User: How does this starting minibinder sit on its target, a YokE-like PH domain-containing protein from Bacillus?

Target: MIKQDLLYENELVKNYIQAYYKNQSGLSILAGNVFNSPNIPGTLVATNMRMFFYTEVMKVNKVLIEIDYKEIMKINEKKQSIGMLKTIPSIVVHHKEEEIFSTMGDLEAFSKLKSFFSVIPVNK

Starting design: SVLMELIDLARNNDTSPRTMRPGGHPAKVKGELWKDDKATGIKKFRYTVKFKGRHYIFIHIVN

Predicted complex (target, then binder):
Amino acid sequence: MIKQDLLYENELVKNYIQAYYKNQSGLSILAGNVFNSPNIPGTLVATNMRMFFYTEVMKVNKVLIEIDYKEIMKINEKKQSIGMLKTIPSIVVHHKEEEIFSTMGDLEAFSKLKSFFSVIPVNK
Amino acid sequence: SVLMELIDLARNNDTSPRTMRPGGHPAKVKGELWKDDKATGIKKFRYTVKFKGRHYIFIHIVN
């Protein structure tokens, strides 16, 4: 359950799902060793206002990656390399930057992740 | 780190705008006191960090 603490006053949660966020250099620079994993587990949330991914840090801290629906230009699937000749399916959200989400090779969970994204509004 | 500096700011009830320079690059920080539960003494701070074209949100809970 998504606590009201993460939400704006008139914000309503429409859906949420567990996912992995591909760690990019910005988070590592801002938070150092807290985000040393190449793929960060957390929660994707879709609301009436925005989409965001969040994860907990040190029990009392949460870090959010916010994606404004008005800024989403494209959402597509691609194969993400995770090492020696190994790829996993992923979803790429194109807004100001690319945000990449996966289920780390769990294909059943990835089918559910695709369904989560199927209702996200995208500008043409 | 910016994360540790934000924790210190929250513990001092400091939401003033500022620029931090993690790795030599500017990170523009602005905070707000999002919730102040007087019954429990718990405060929730929301810091927005603009860094390399992205906005990151840090929520810190302080007792």

Expert: The 63-residue binder lays its fourth strand along a target strand, with backbone hydrogen bonds from its Ile57, Ile59 and Ile61 to target Leu64, Lys62 and Val60. Binder Val2, Val49, Phe51, Tyr56 and Phe58 gather around Leu30 on a target helix. Salt bridges join binder Lys44 to target Asp5, and binder Arg54 to target Glu97 and Glu99.

All structures and outcomes here are computed predictions, with nothing measured in a lab. Each mutant is compared with the parent, meaning the best design so far.

User: What does Val2Phe do in the binder's first helix?

Expert: It is predicted to bind better, and becomes the parent. Both side chains rest on target Leu30, although binder residues 2 and 3 now lose their backbone hydrogen bonds to it. Binder Pro22 also shifts from target Ile29 to Leu30. The broad ring probably covers that leucine more fully than valine can.

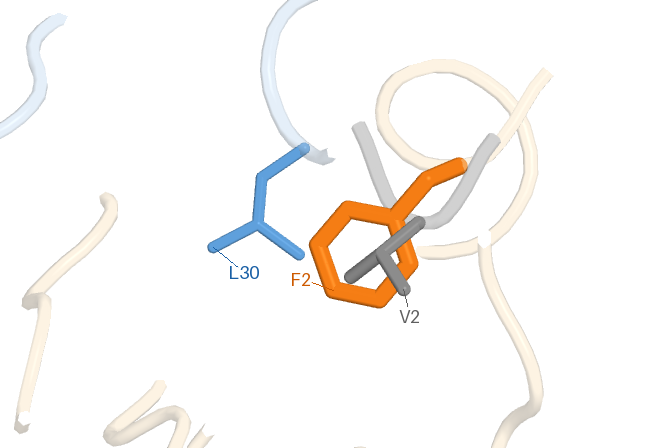
Val2Phe is shown with the old side chain in gray, the new one in orange and target Leu30 in blue. Here and below, any dashes link polar atoms that lie close in one sampled model; the description keeps to bonds found in a majority of the models.

User: And Lys44Arg, in the third strand?

Expert: This mutant is expected to be a far weaker binder. Lysine lies against target Asp5 and forms a salt bridge with it. Arginine keeps the charge, but the mutant cannot be placed reliably on the target, so a poor fit of its bulkier tip is only a guess.

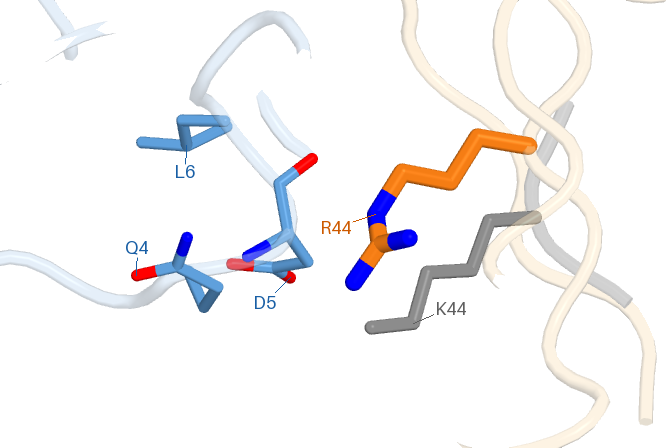
Lys44Arg is shown with target Gln4, Asp5 and Leu6.

User: What about Leu3Val, in the first helix?

Expert: Predicted binding is about the same, so the parent stays. Valine gives up leucine's contact with target Ala31 but still reaches Val57 and Met58, which seems to suffice.

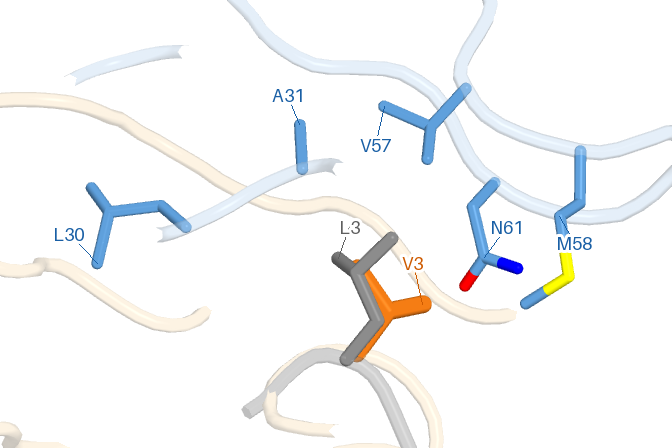
Leu3Val is shown with target Leu30, Ala31, Val57, Met58 and Asn61.

User: How does Phe2Arg fare?

Expert: It is expected to bind about as well as the parent, which keeps Phe2. Arginine still lies against target Leu30 and adds a hydrogen bond to the backbone of Ile29. Its long chain and flat tip may stand in for the ring.

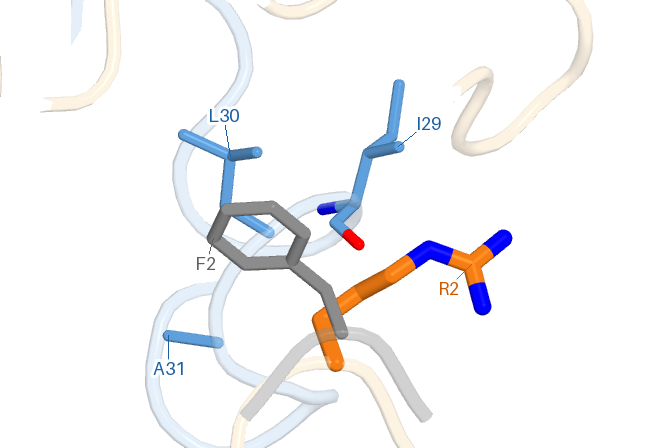
Phe2Arg appears beside target Ile29, Leu30 and Ala31.

User: What happens with Trp34Ile, in the second strand?

Expert: This replacement is predicted to stabilize the complex greatly, and is carried forward. Tryptophan spreads over target Leu6, Leu7 and Tyr8, whereas isoleucine touches Asp5. Binder Arg46 now hydrogen-bonds to the backbone of target Leu7 and rests on Tyr8, losing a salt bridge to Glu66 but escaping the like charge of Arg50. Removing the bulky ring may let Arg46 settle into a better position.

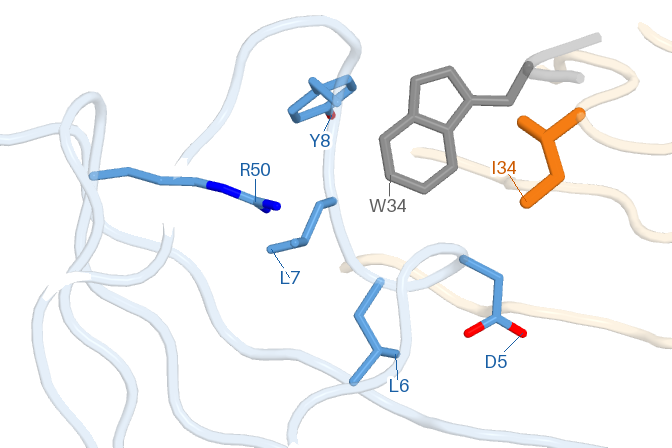
Trp34Ile is shown with target Asp5, Leu6, Leu7, Tyr8 and Arg50.

User: And His55Thr, in the fourth strand?

Expert: The predicted stability of the complex hardly moves, and His55 stays. Threonine preserves both the backbone hydrogen bond and the packing with target Glu66, so the ring appears dispensable.

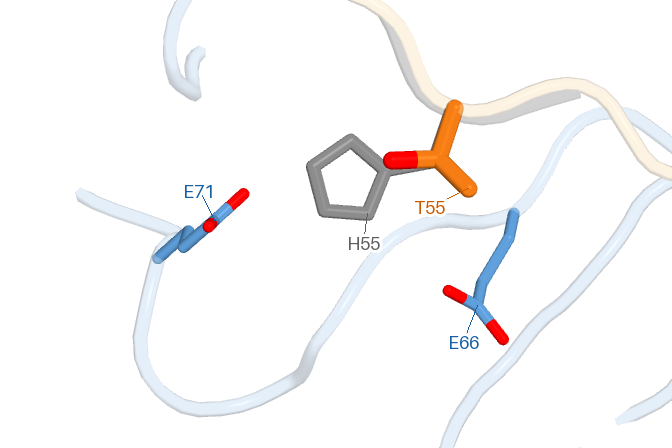
His55Thr appears with target Glu66 and Glu71.

User: What about His55Asp?

Expert: No real change in binding is predicted, and the parent stands. Aspartate loses the packing on target Glu66 and brings a negative charge near Glu66 and Glu71. The backbone hydrogen bond survives, and may matter more here than the side chain.

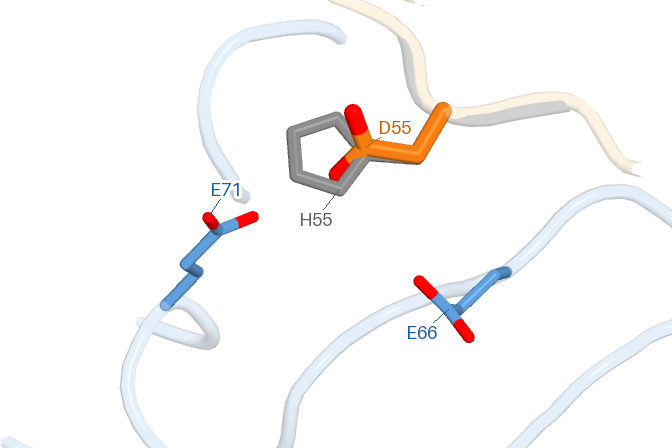
His55Asp is drawn beside target Glu66 and Glu71.

User: What does Leu3Phe do?

Expert: This mutant is expected to be a comparable binder, and is not kept. In the current parent, leucine touches target Ala31. Phenylalanine instead reaches Val34, Val57 and Met58 and makes a backbone hydrogen bond with Leu30, so wider contact need not bring a gain.

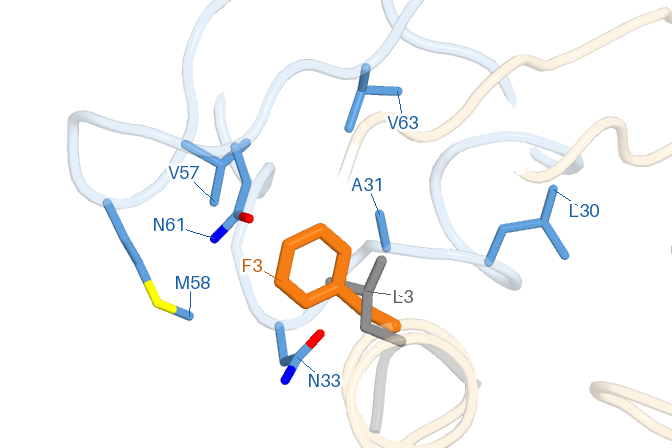
Leu3Phe is shown among target residues including Leu30, Ala31, Val57 and Met58.

User: How about Pro22Ala, in a binder loop?

Expert: It is predicted to bind worse. Proline sits against target Leu30, while alanine only grazes Ile29 and Leu30. Binder Val49 picks up contact with Leu30, but apparently cannot make up for the proline ring, which may also stiffen the loop.

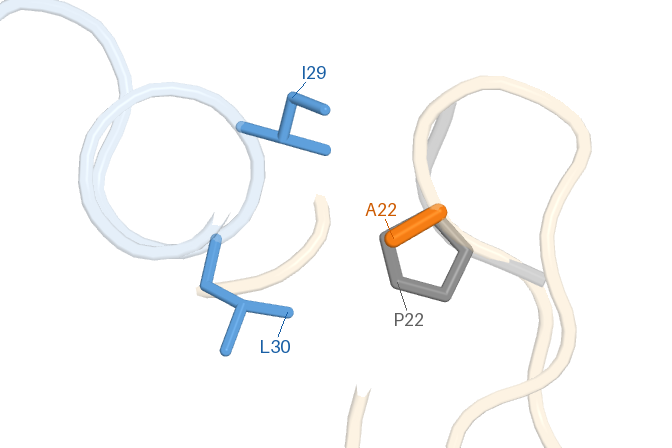
Pro22Ala appears with target Ile29 and Leu30.

User: And Phe51Lys, in the third strand?

Expert: The replacement is predicted to destabilize the complex severely. Phenylalanine covers Gly26, Ile29 and Leu30 on the target helix. The mutant has no trustworthy bound arrangement to inspect, but a flexible, charged side chain is likely a poor match for that nonpolar surface.

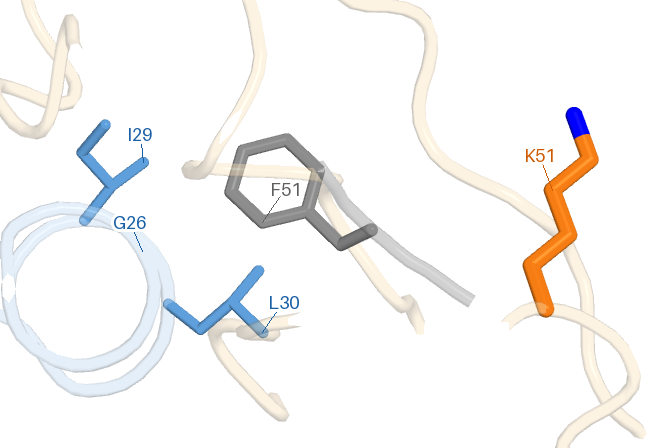
Phe51Lys is laid onto the parent's pose, with target Gly26, Ile29 and Leu30.

User: What happens with Phe2Leu?

Expert: A weaker binder is expected, so Phe2 remains. Leucine still touches target Leu30, and binder residues 2 and 3 regain their backbone hydrogen bonds to it, as with the original valine. Since phenylalanine and arginine fare alike, reach and a flat surface may count for more here than hydrophobicity alone.

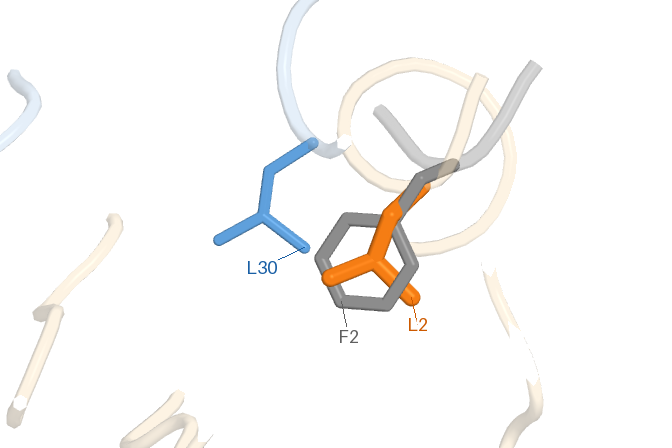
Phe2Leu is drawn next to target Leu30.

User: What about His55Lys?

Expert: It is predicted to bind much like the parent, and is not adopted. Lysine keeps histidine's contacts with target Glu66 and adds a salt bridge to it. With aspartate also making little difference, charge seems unimportant at this position.

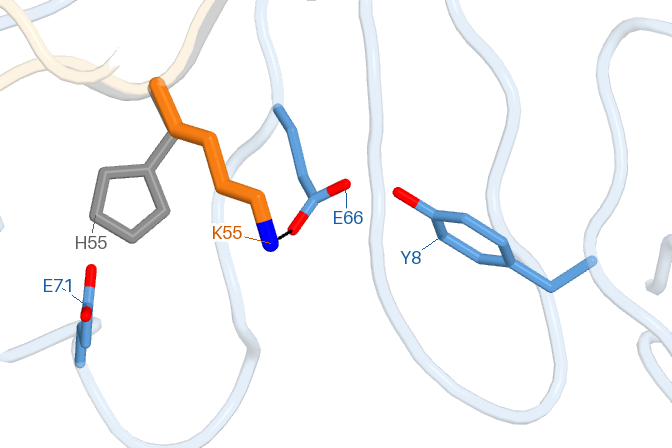
His55Lys is shown with target Tyr8, Glu66 and Glu71.

User: How does Ile57Val fare, in the fourth strand?

Expert: This mutant is predicted to bind far worse. Valine keeps the backbone hydrogen bond to target Leu64 and the contact with Glu66, but no longer packs against Leu64. Binder Arg46 also trades its bond to the target Leu7 backbone for one to Tyr8 and returns near Arg50. Isoleucine's extra carbon may both fill space between the strands and support the arrangement nearby.

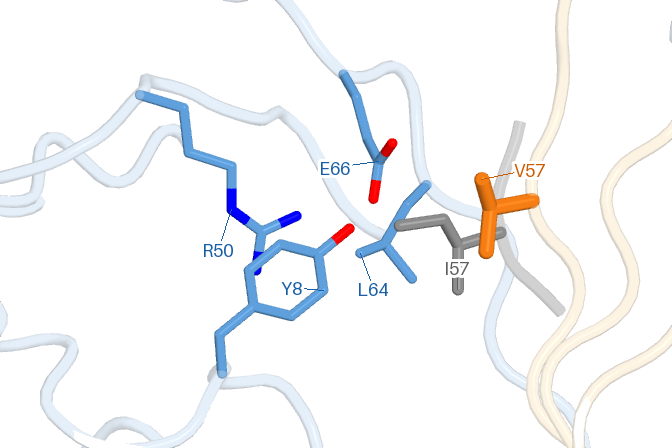
Ile57Val appears with target Tyr8, Arg50, Leu64 and Glu66.

User: And His60Leu, further along that strand?

Expert: It is expected to be a stronger binder, and becomes the parent. Leucine loses histidine's hydrogen bond to target Asn61 but still lies against it. Binder Leu3 moves from target Ala31 to Val57 and Met58, and binder Met4 also meets Met58, while binder Ile59 loses its packing on target Lys62. The gain may come from closer nonpolar packing of the first helix.

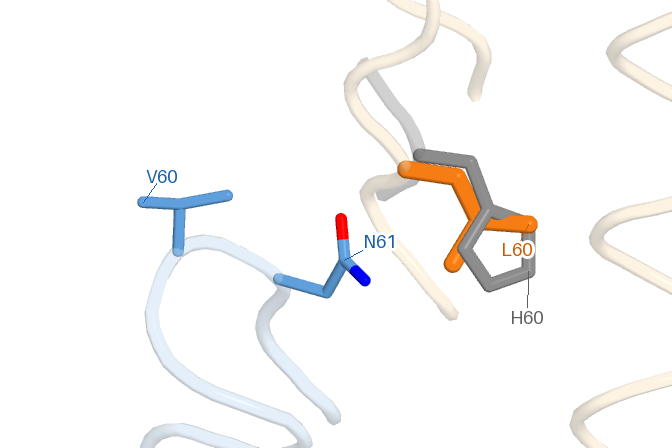
His60Leu is shown beside target Val60 and Asn61.

User: What does Pro22Glu do?

Expert: It is predicted to destabilize the complex. Glutamate leaves target Leu30 to touch Leu27 and hydrogen-bond with Ser28. Binder Phe2 and Val49 also lose Leu30, and binder Phe51 slips from target Ile29 to Leu27. The new polar bonds probably do not repay the disturbed hydrophobic cluster.

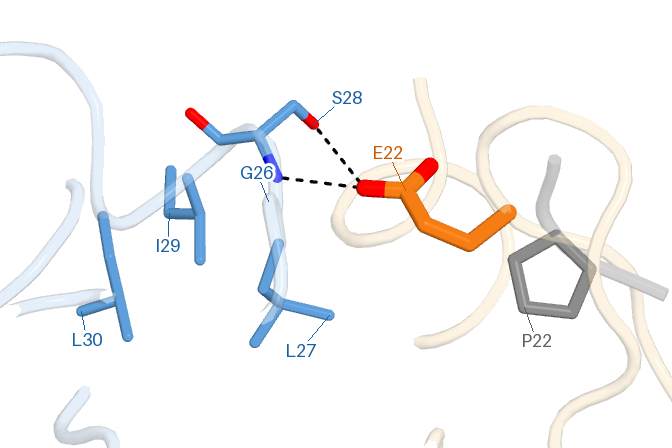
Pro22Glu is drawn with target Gly26, Leu27, Ser28, Ile29 and Leu30.

User: What about His55Thr, now that the parent carries Leu60?

Expert: Predicted binding is again essentially unchanged, and histidine stays. Threonine makes the same contacts with target Glu66, and a new touch between binder Tyr56 and target Gly26 brings no evident benefit.

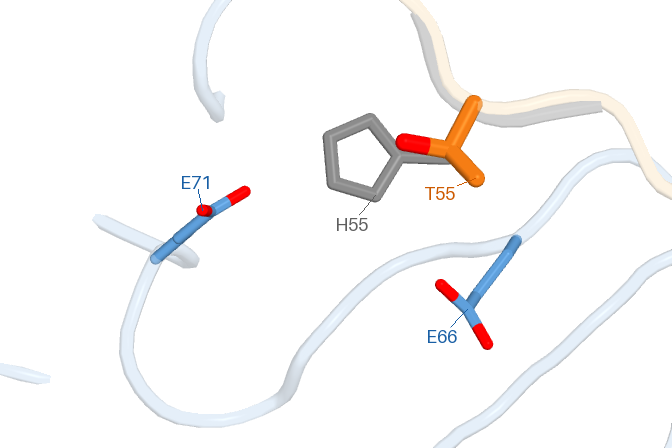
His55Thr is shown with target Glu66 and Glu71.

User: And Phe51Tyr?

Expert: The complex is predicted to be about as stable, so Phe51 is retained. Tyrosine covers the same target Gly26, Ile29 and Leu30, although binder Val49 loses touch with Leu30. Set beside the lysine mutant, this suggests that the ring matters and an added hydroxyl is tolerated.

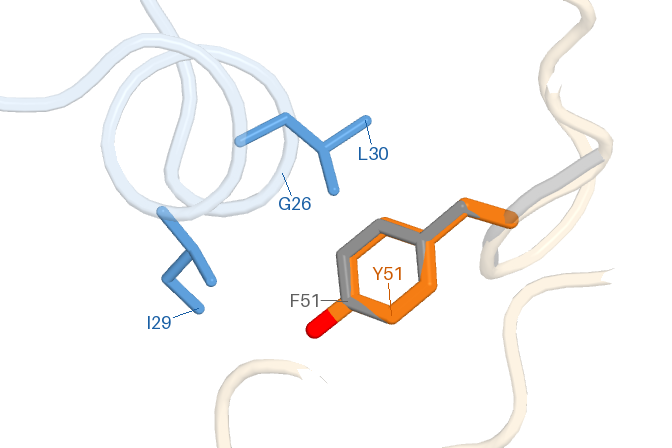
Phe51Tyr appears beside target Gly26, Ile29 and Leu30.

User: Which design comes out best overall?

Expert: The Val2Phe/Trp34Ile/His60Leu mutant does. It is predicted to bind far better than the starting design, and its interface is modelled with confidence.

Final design: SFLMELIDLARNNDTSPRTMRPGGHPAKVKGELIKDDKATGIKKFRYTVKFKGRHYIFILIVN

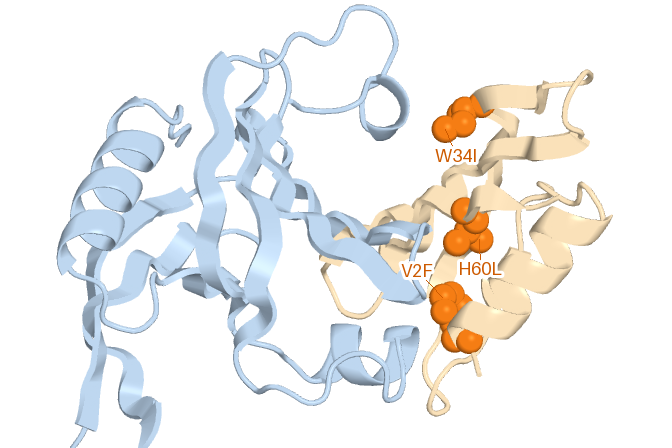
The whole final complex is shown with the target in pale blue, the binder in pale orange and the side chains that differ from the start as orange spheres.

User: What does this target want from a binder?

Expert: The predictions favor a binder strand paired with the target from Lys62 to Glu66, with isoleucine at binder position 57 to reach target Leu64. They also favor close cover around target Leu30, from phenylalanine or arginine at binder position 2, proline at 22 and an aromatic ring at 51. Binder Val49, Tyr56 and Phe58 complete that cluster, and binder Arg54 pairs with target Glu99, though no mutant tests these.

Near target Asp5, the preference is for lysine at binder position 44 and isoleucine over tryptophan at 34. Leucine is favored over histidine at 60, beside target Asn61. Binder positions 3 and 55 accept every replacement tried, with no clear gain.

The predictions argue against valine or leucine at 2, alanine or glutamate at 22, and lysine at 51. They also warn that mild-looking replacements such as Lys44Arg and Ile57Val can be very costly, and that extra hydrogen bonds may not compensate for lost nonpolar packing.